# Nanobody mutants against a Spirochaeta lutea solute-binding protein

The target is a solute-binding protein family 3/N-terminal domain-containing protein from Spirochaeta lutea.

Target sequence: MMAGSLIMSACSDSETRALDLPVEELIVTRGRFGVIQPHYARIHEEADSSSRVVDLVRRGGVVELIEAAPFETLERGSVDYWYSVAYSIVLPNGSPQSREGWIFGQDLVLFTTRARAQNASAQLGDGVYGHE

Starting nanobody (numbered sequentially): QVQLQESGGGLVQAGGSLRLSCAVSGSITSIPAMDWYRQAPGKQRELVASLFIDGIRDYADSVKGRFTITRDNAKNTVYLQMNSLKPEDTAVYYCHALFLPKSERQEMEDYWGQGTQVTVSS

Computed backbone of the complex, before any changes:
């Protein structure tokens, strides 16, 4: 995978910064946890808005990022990545179930730790009237 | 299984109005989301409007203020009222539903209508 080299070479205006980033900071820059921003977001089977919708998740949901698609996509007027994420649902029998699927980055704000994502999630509930 | 049947497309002059209908087999109130998409020739299919089970509505920026999604639960029908139509609204419009079957697995299923053509002449 040469995504790192493309990002570093494609950023020739800022190539010095890209060359200075350690590998773990590249991962930290992307974030490992996301918080769902819109009232509802769609989870897709593939990194493609025309693919099957497998779940509907709510604002404030915390997801764990597994990977980013290796390409940017234009969706709803925004250029962003698709992310494969892990999330949990609760089945009718009360059992938790982990699932995976793709979500467009516009629907997420990313955080480096679960604790920060959980704090941000709690604040979304308090600030709903000031946002969409 | 869920079936979606669109109607109401046609040819209309710019500035005019159309109302699209999507008849849904089964109870519409148990469907987490109903959507309208459109696809113009040579373009990607785009989400136009959504109506969620709790009544929240969402619209693409290009249609805000002109299009309204509504539902009639008694008729199991979802509508897209399109006002102030522009030639760039020309597309095939698709009804789409997210359905959560009564099941221990809690797996959503999505369903599409066949599409209805809307053509806006200048």

All structures and outcomes here are computed predictions about the interface, not measurements.

## Mutant 1

Q: Binder L98 rests against target V53 and L56, and R105 makes a backbone hydrogen bond with target R99. Is L98->F/R105->P predicted to out-bind the starting design?

A: No, it falls far short. No reliable complex emerges, so the cause is unclear, though proline may constrain the CDR3 loop awkwardly.

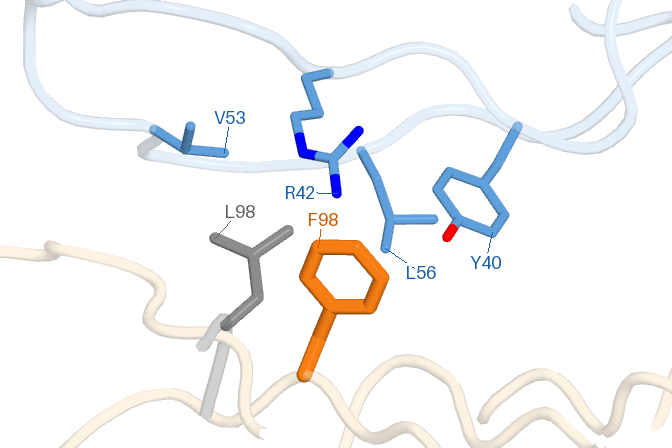
L98->F beside target Y40, R42, V53 and L56, with the old side chain gray, the new one orange and target residues blue. The close-ups each come from a single predicted structure, whose polar contacts are dashed; the text counts only contacts that most of the models share.

## Mutant 2

Q: In CDR2, D54 hydrogen-bonds to target Y40 and I56 leans on target H39. Is predicted binding tighter or looser after D54->W/I56->H?

A: Much looser, with no trustworthy placement. Two aromatic rings may crowd this patch, and tryptophan cannot accept aspartate's hydrogen bond.

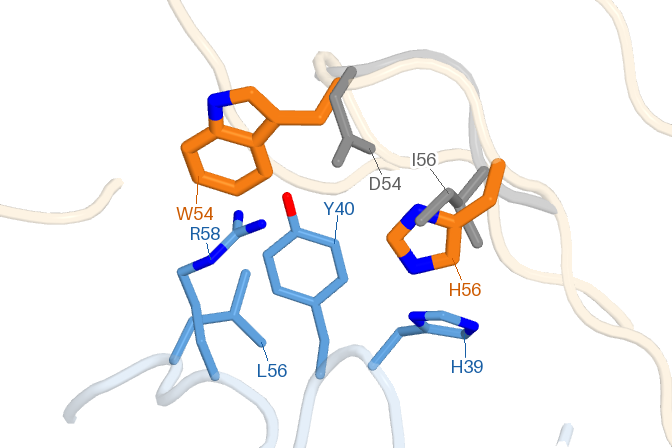
D54->W/I56->H overlaid on the earlier pose, near target H39 and Y40.

## Mutant 3

Q: Binder P32 grazes target L56, I56 meets target H39, and E107 brushes target R99. Is P32->W/I56->L/E107->Y predicted to make the binder stickier?

A: No, likely less sticky. W32 contacts target L56, L56 of the binder reaches target H39 and Y40, and Y107 lies against target V54, D55 and R99. However, binder R105 loses its bond to R99, and Q106 leaves target L91 and P92, perhaps offsetting the gains.

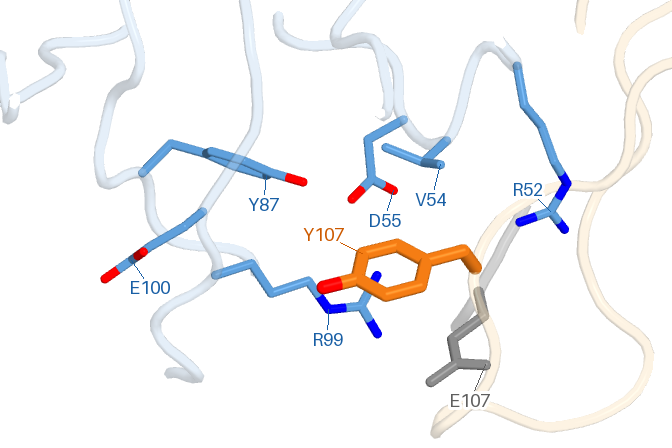
E107->Y near target V54, D55 and R99.

## Mutant 4

Q: Binder M108 touches target D55 and L56 and makes a backbone bond with target R52, which D110 also contacts. Can M108->L/D110->N out-bind the starting design in the model?

A: Yes, by a wide margin, and it becomes the current lead. L108 sits against target V54 and D55. N110 touches R52 and V53 and hydrogen-bonds to V53's backbone. Asparagine can donate a bond where aspartate cannot, which may help, though neither replacement is tested alone.

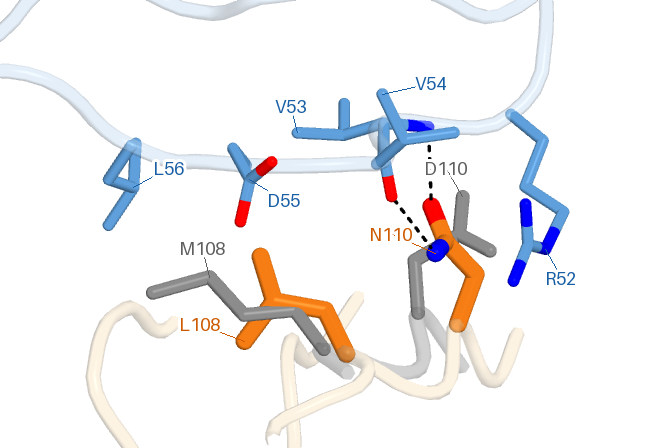
M108->L/D110->N along target R52 through L56.

## Mutant 5

Q: Binder D54 now hydrogen-bonds to target H39 and Y40, I56 touches H39, and E104 skims target L91 and P92. Is tighter or looser binding expected after D54->N/I56->M/E104->A?

A: Far looser, and the model cannot place the binder dependably. Aspartate's charge may matter at 54, but the other replacements cloud that reading.

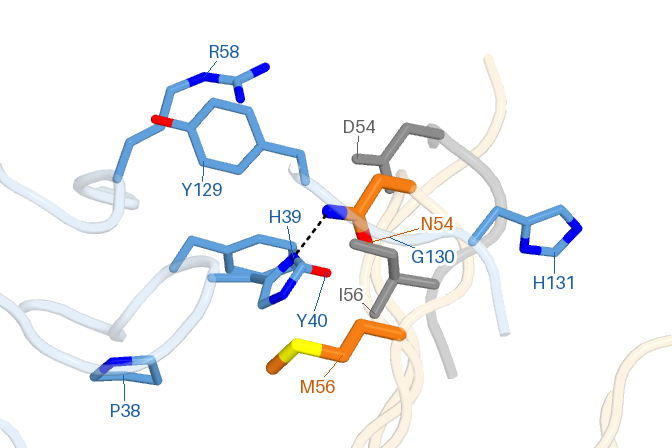
D54->N/I56->M near target H39, Y40 and R58.

## Mutant 6

Q: Binder S50 hydrogen-bonds to target R42, and N110 to the backbone of target V53. Should we expect S50->W/N110->M to be stickier?

A: No, likely far less sticky, with no credible binding position. Both polar links are probably forfeited, and tryptophan may be too large for serine's space.

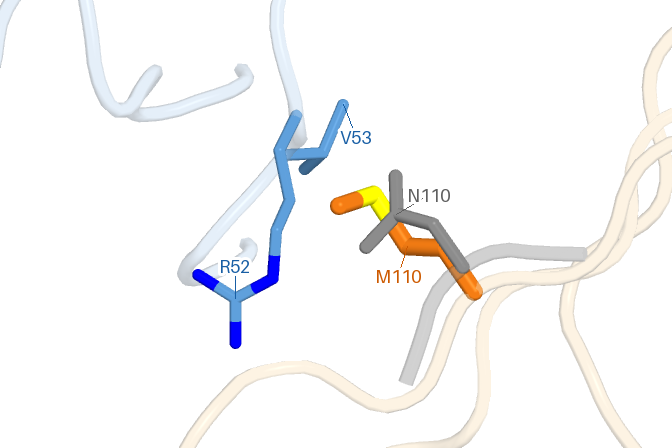
N110->M overlaid on the earlier pose, beside target R52 and V53.

## Mutant 7

Q: Binder Q106 contacts target L91, P92 and R99, while L108 covers target V54 and D55. Is Q106->V/L108->G predicted to beat the current lead?

A: No, it falls short. V106 only grazes R99. G108 makes backbone bonds with target R52 and V54, but these probably cannot make up for the lost side-chain contact.

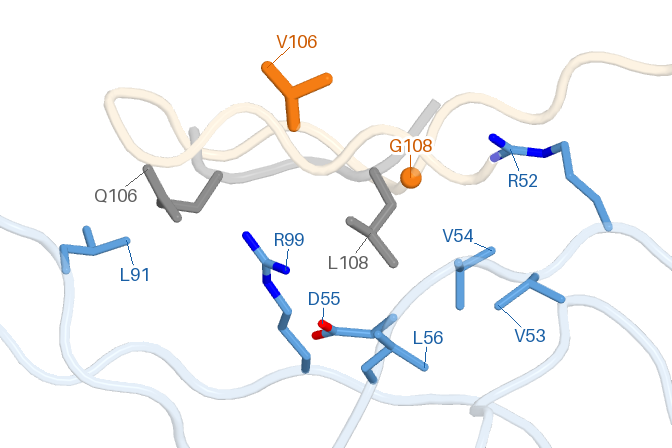
Q106->V/L108->G near target V54, D55, L91 and R99.

## Mutant 8

Q: Binder I31 and E109 have no consistent target contact, and P32 just reaches target L56. Does I31->P/P32->E/E109->D tighten or loosen predicted binding?

A: It tightens it, and all three replacements join the current lead. The new side chains hardly touch the target, so the effect may be indirect. Binder R45 gains contact with target S50, E107 meets target V54, and L108 pairs backbones with V54, while Q106 lets go of target L91, P92 and R99.

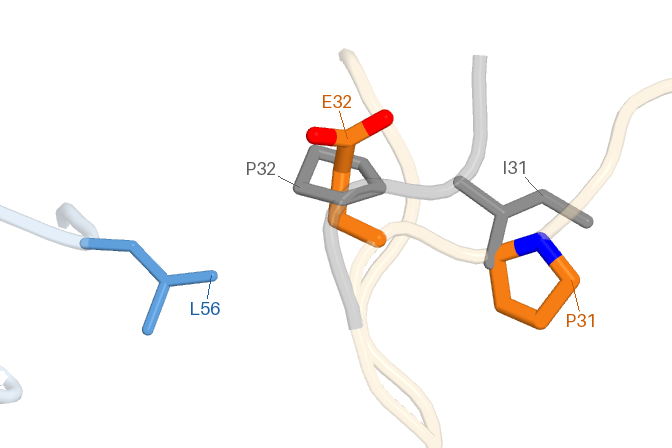
I31->P/P32->E near target L56.

## Mutant 9

Q: Binder D35 forms a salt bridge with target R42. E107 forms one with target R52, though it lies near negatively charged target E45. Is D35->Y/E107->D stickier in the prediction?

A: No, likely much less sticky, and no convincing complex forms. Tyrosine cannot supply the charge that pairs with R42, and the shorter aspartate may miss R52.

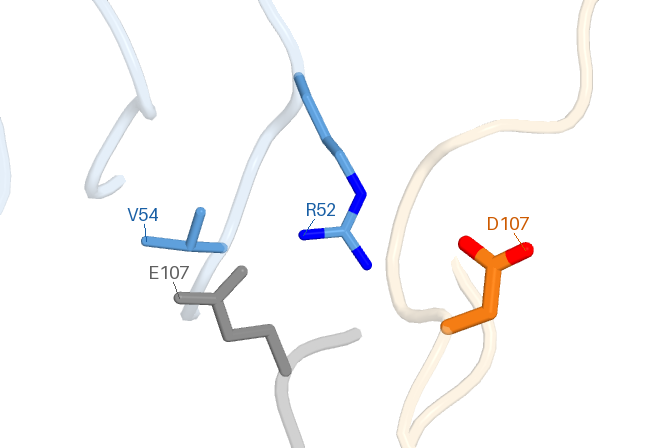
E107->D overlaid on the earlier pose, near target R52 and V54.

## Mutant 10

Q: Binder R105 brushes target Q97 and R99, E107 pairs with target R52, and N110 bonds to target V53. Can R105->L/E107->R/N110->D outdo the current lead's predicted binding?

A: No, it comes out behind. R107 gains a salt bridge with target D55 and hydrogen bonds to target Y87 and E100's backbone, though it nears positive R99. L105 makes no steady contact, D110 loses the V53 bond, and binder R45 leaves target S49 and S50. These losses may outweigh the new bonds.

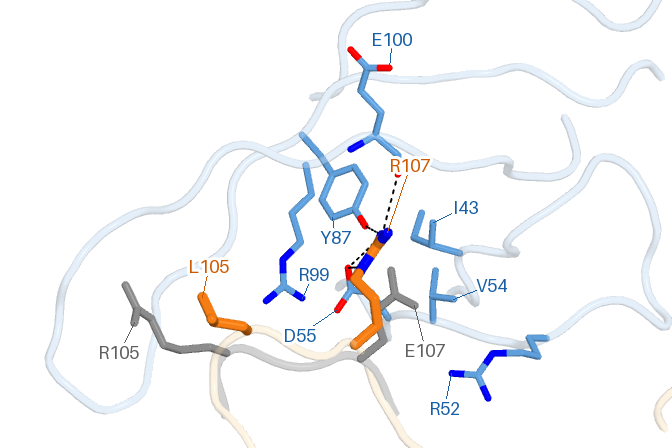
R105->L/E107->R near target D55, Y87, R99 and E100.

## Mutant 11

Q: Binder F52 lies against target Y40 and L56, L98 against target V53 and L56, and R105 lightly meets target Q97 and R99. Tighter or looser computed binding after F52->L/L98->F/R105->K?

A: Much looser, with the binder's position unresolved. Exchanging ring and branched side chains may spoil the hydrophobic fit around target L56.

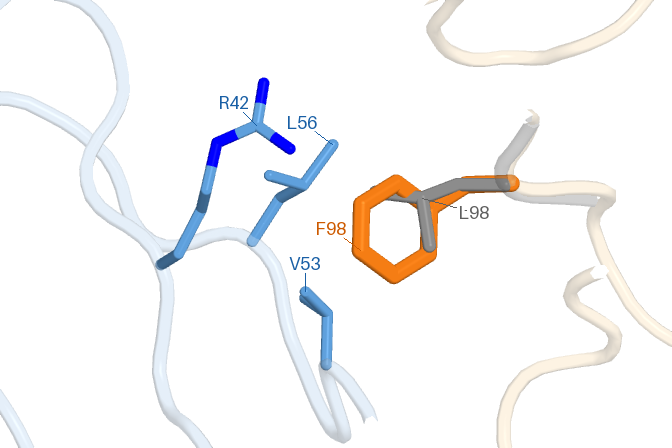
L98->F overlaid on the earlier pose, beside target R42, V53 and L56.

## Mutant 12

Q: Binder L98 touches target V53 and L56, E104 meets target P92 and R99, and L108 covers target V54 and D55. Does the model make L98->F/E104->L/L108->W stickier?

A: No, likely less sticky. F98 additionally reaches target R42, W108 reaches L56, and L104 trades P92 for target L91, while binder E107 leaves V54. The contacts do not clearly explain the drop, although the rings may cause crowding.

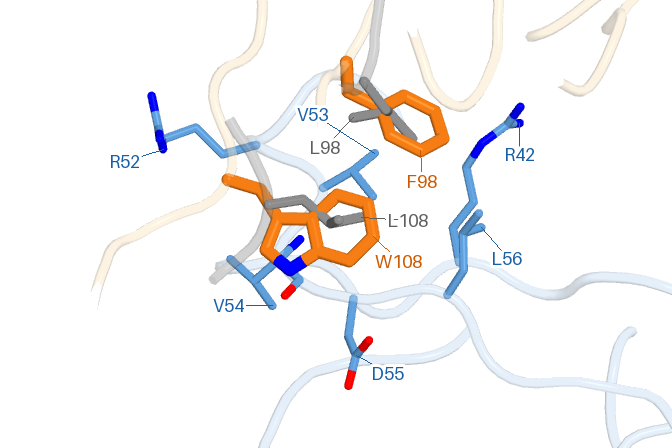
L98->F/L108->W near target R42, V53, V54 and L56.

## Mutant 13

Q: Binder D54 bonds to target Y40, E104 meets target P92 and R99, and L108 lies along target V54 and D55. Is D54->K/E104->R/L108->Y expected to out-bind the current lead?

A: No, it trails badly. R104 and Y108 keep their predecessors' contacts, and Y108 adds target L56. K54 loses Y40 and sits near target R58, so charge repulsion is a plausible contributor.

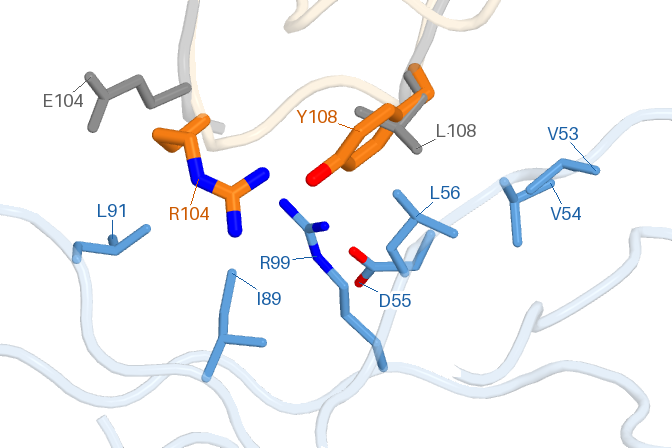
E104->R/L108->Y near target V54, D55, L56 and R99.

## Mutant 14

Q: Binder E104 touches target P92 and makes a backbone bond with target R99. E107 pairs with target R52 but lies near target E45. Is predicted binding tighter or looser after E104->P/E107->R?

A: Tighter, and this becomes the current lead. P104 keeps E104's contacts and may stiffen the loop. R107 forms a salt bridge with target D55, bonds to target Y87 and E100's backbone, and rests against V54 and R99 despite R99's like charge. Binder R105 and Q106 gain backbone bonds with target Q97 and R99, respectively. R107 also appears in mutant 10, so any benefit seems to depend on its neighbors.

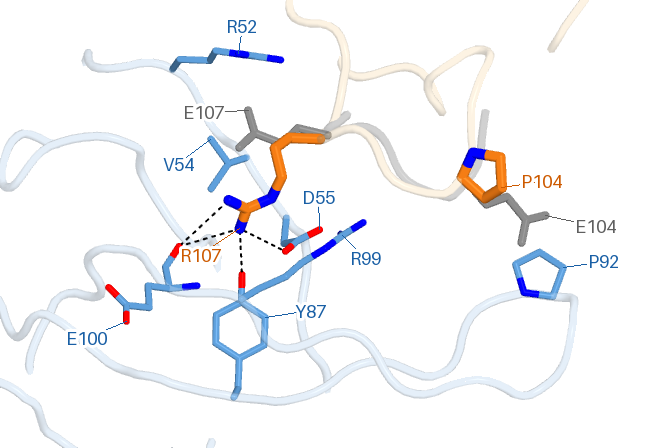
E104->P/E107->R near target D55, Y87, P92, R99 and E100.

## Mutant 15

Q: Binder R107 links target D55, Y87 and E100, and N110 bonds to target V53. Is R107->M/N110->E expected to be stickier?

A: No, likely far less sticky, with no dependable arrangement of the complex. Neither new side chain normally donates hydrogen bonds, so both anchors probably fail.

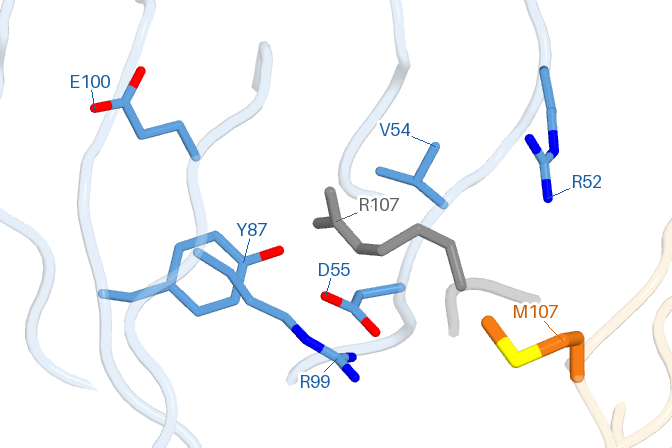
R107->M overlaid on the earlier pose, near target D55, Y87 and E100.

## Mutant 16

Q: Binder F52 touches target Y40 and L56, P104 meets target P92, and R105 contacts target L91, Q97 and R99. Can F52->I/P104->V/R105->I beat the current lead in predicted binding?

A: No, it falls well short. V104 preserves proline's contacts, but I52 loses L56, and I105 retains only a backbone bond with R99. The shorter side chains at 52 and 105 probably leave gaps.

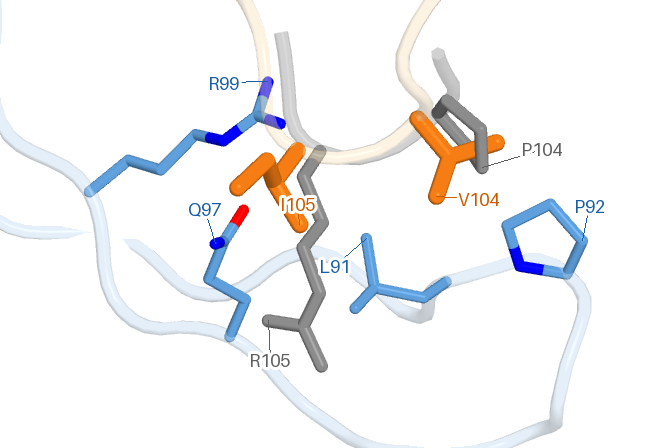
P104->V/R105->I near target L91, P92, Q97 and R99.

## Mutant 17

Q: Binder P104 contacts target P92 and R99, and L108 runs along target R52, V54 and D55. Tighter or looser modelled binding after P104->Y/L108->K?

A: Far looser. The binder shifts, neither new residue holds a contact, and R105 detaches from target L91, Q97 and R99. A new salt bridge between binder D109 and target R52 apparently cannot compensate for the displaced loop.

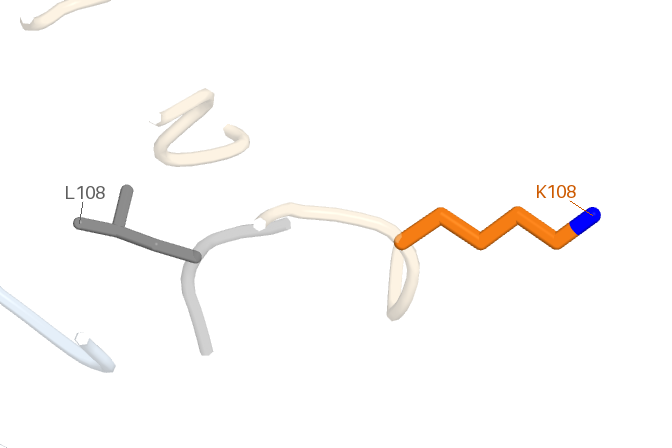
L108->K with the old binder overlaid on the new pose, and no target residue close enough to draw.

## Mutant 18

Q: Binder P104 rests on target P92, and L108 on target V54 and D55. Is P104->T/L108->G predicted to make the binder stickier?

A: No, likely less sticky. T104 touches target L91 instead, and binder R105 loses L91, Q97 and R99. G108 keeps the backbone bonds but gives up the side-chain contact, again suggesting that those bonds cannot stand in for leucine.

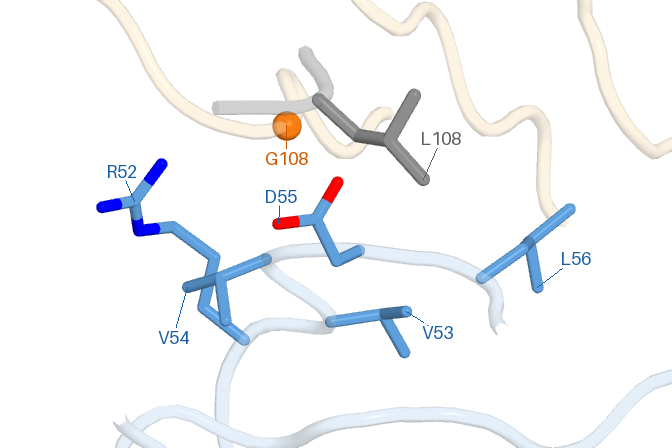
L108->G along target R52 through L56.

## The best design

Mutant 14 is the overall best, predicted to bind far better than the start. It carries I31->P/P32->E/E104->P/E107->R/M108->L/E109->D/D110->N.

Final sequence: QVQLQESGGGLVQAGGSLRLSCAVSGSITSPEAMDWYRQAPGKQRELVASLFIDGIRDYADSVKGRFTITRDNAKNTVYLQMNSLKPEDTAVYYCHALFLPKSPRQRLDNYWGQGTQVTVSS

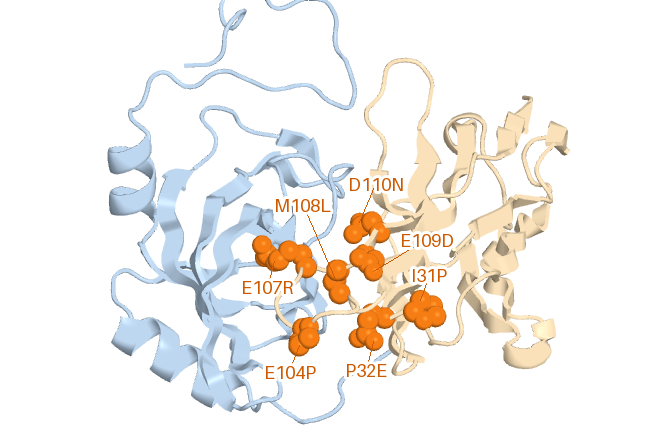
The whole final complex, with the target pale blue, the binder pale orange and side chains that differ from the start as orange spheres.

## What this target wants

The predictions favor a CDR3 that follows the target from R52 to L56 and also bonds to the backbone-accessible stretch around Q97 and R99. They favor binder P104 against target P92, a long R105 reaching L91, R107 pairing with D55, a medium hydrophobic L108 over V54, and N110 donating a bond to V53's backbone.

Elsewhere, they favor keeping binder D35 and S50 as polar partners for target R42, D54 and I56 beside target Y40 and H39, and hydrophobic F52 and L98 around target L56.

They disfavor positive charge at binder 54, glycine or large rings at 108, phenylalanine at 98, smaller side chains at 52, and losing the donor at 110. Every mutant combines replacements, so these preferences for individual positions remain inferences.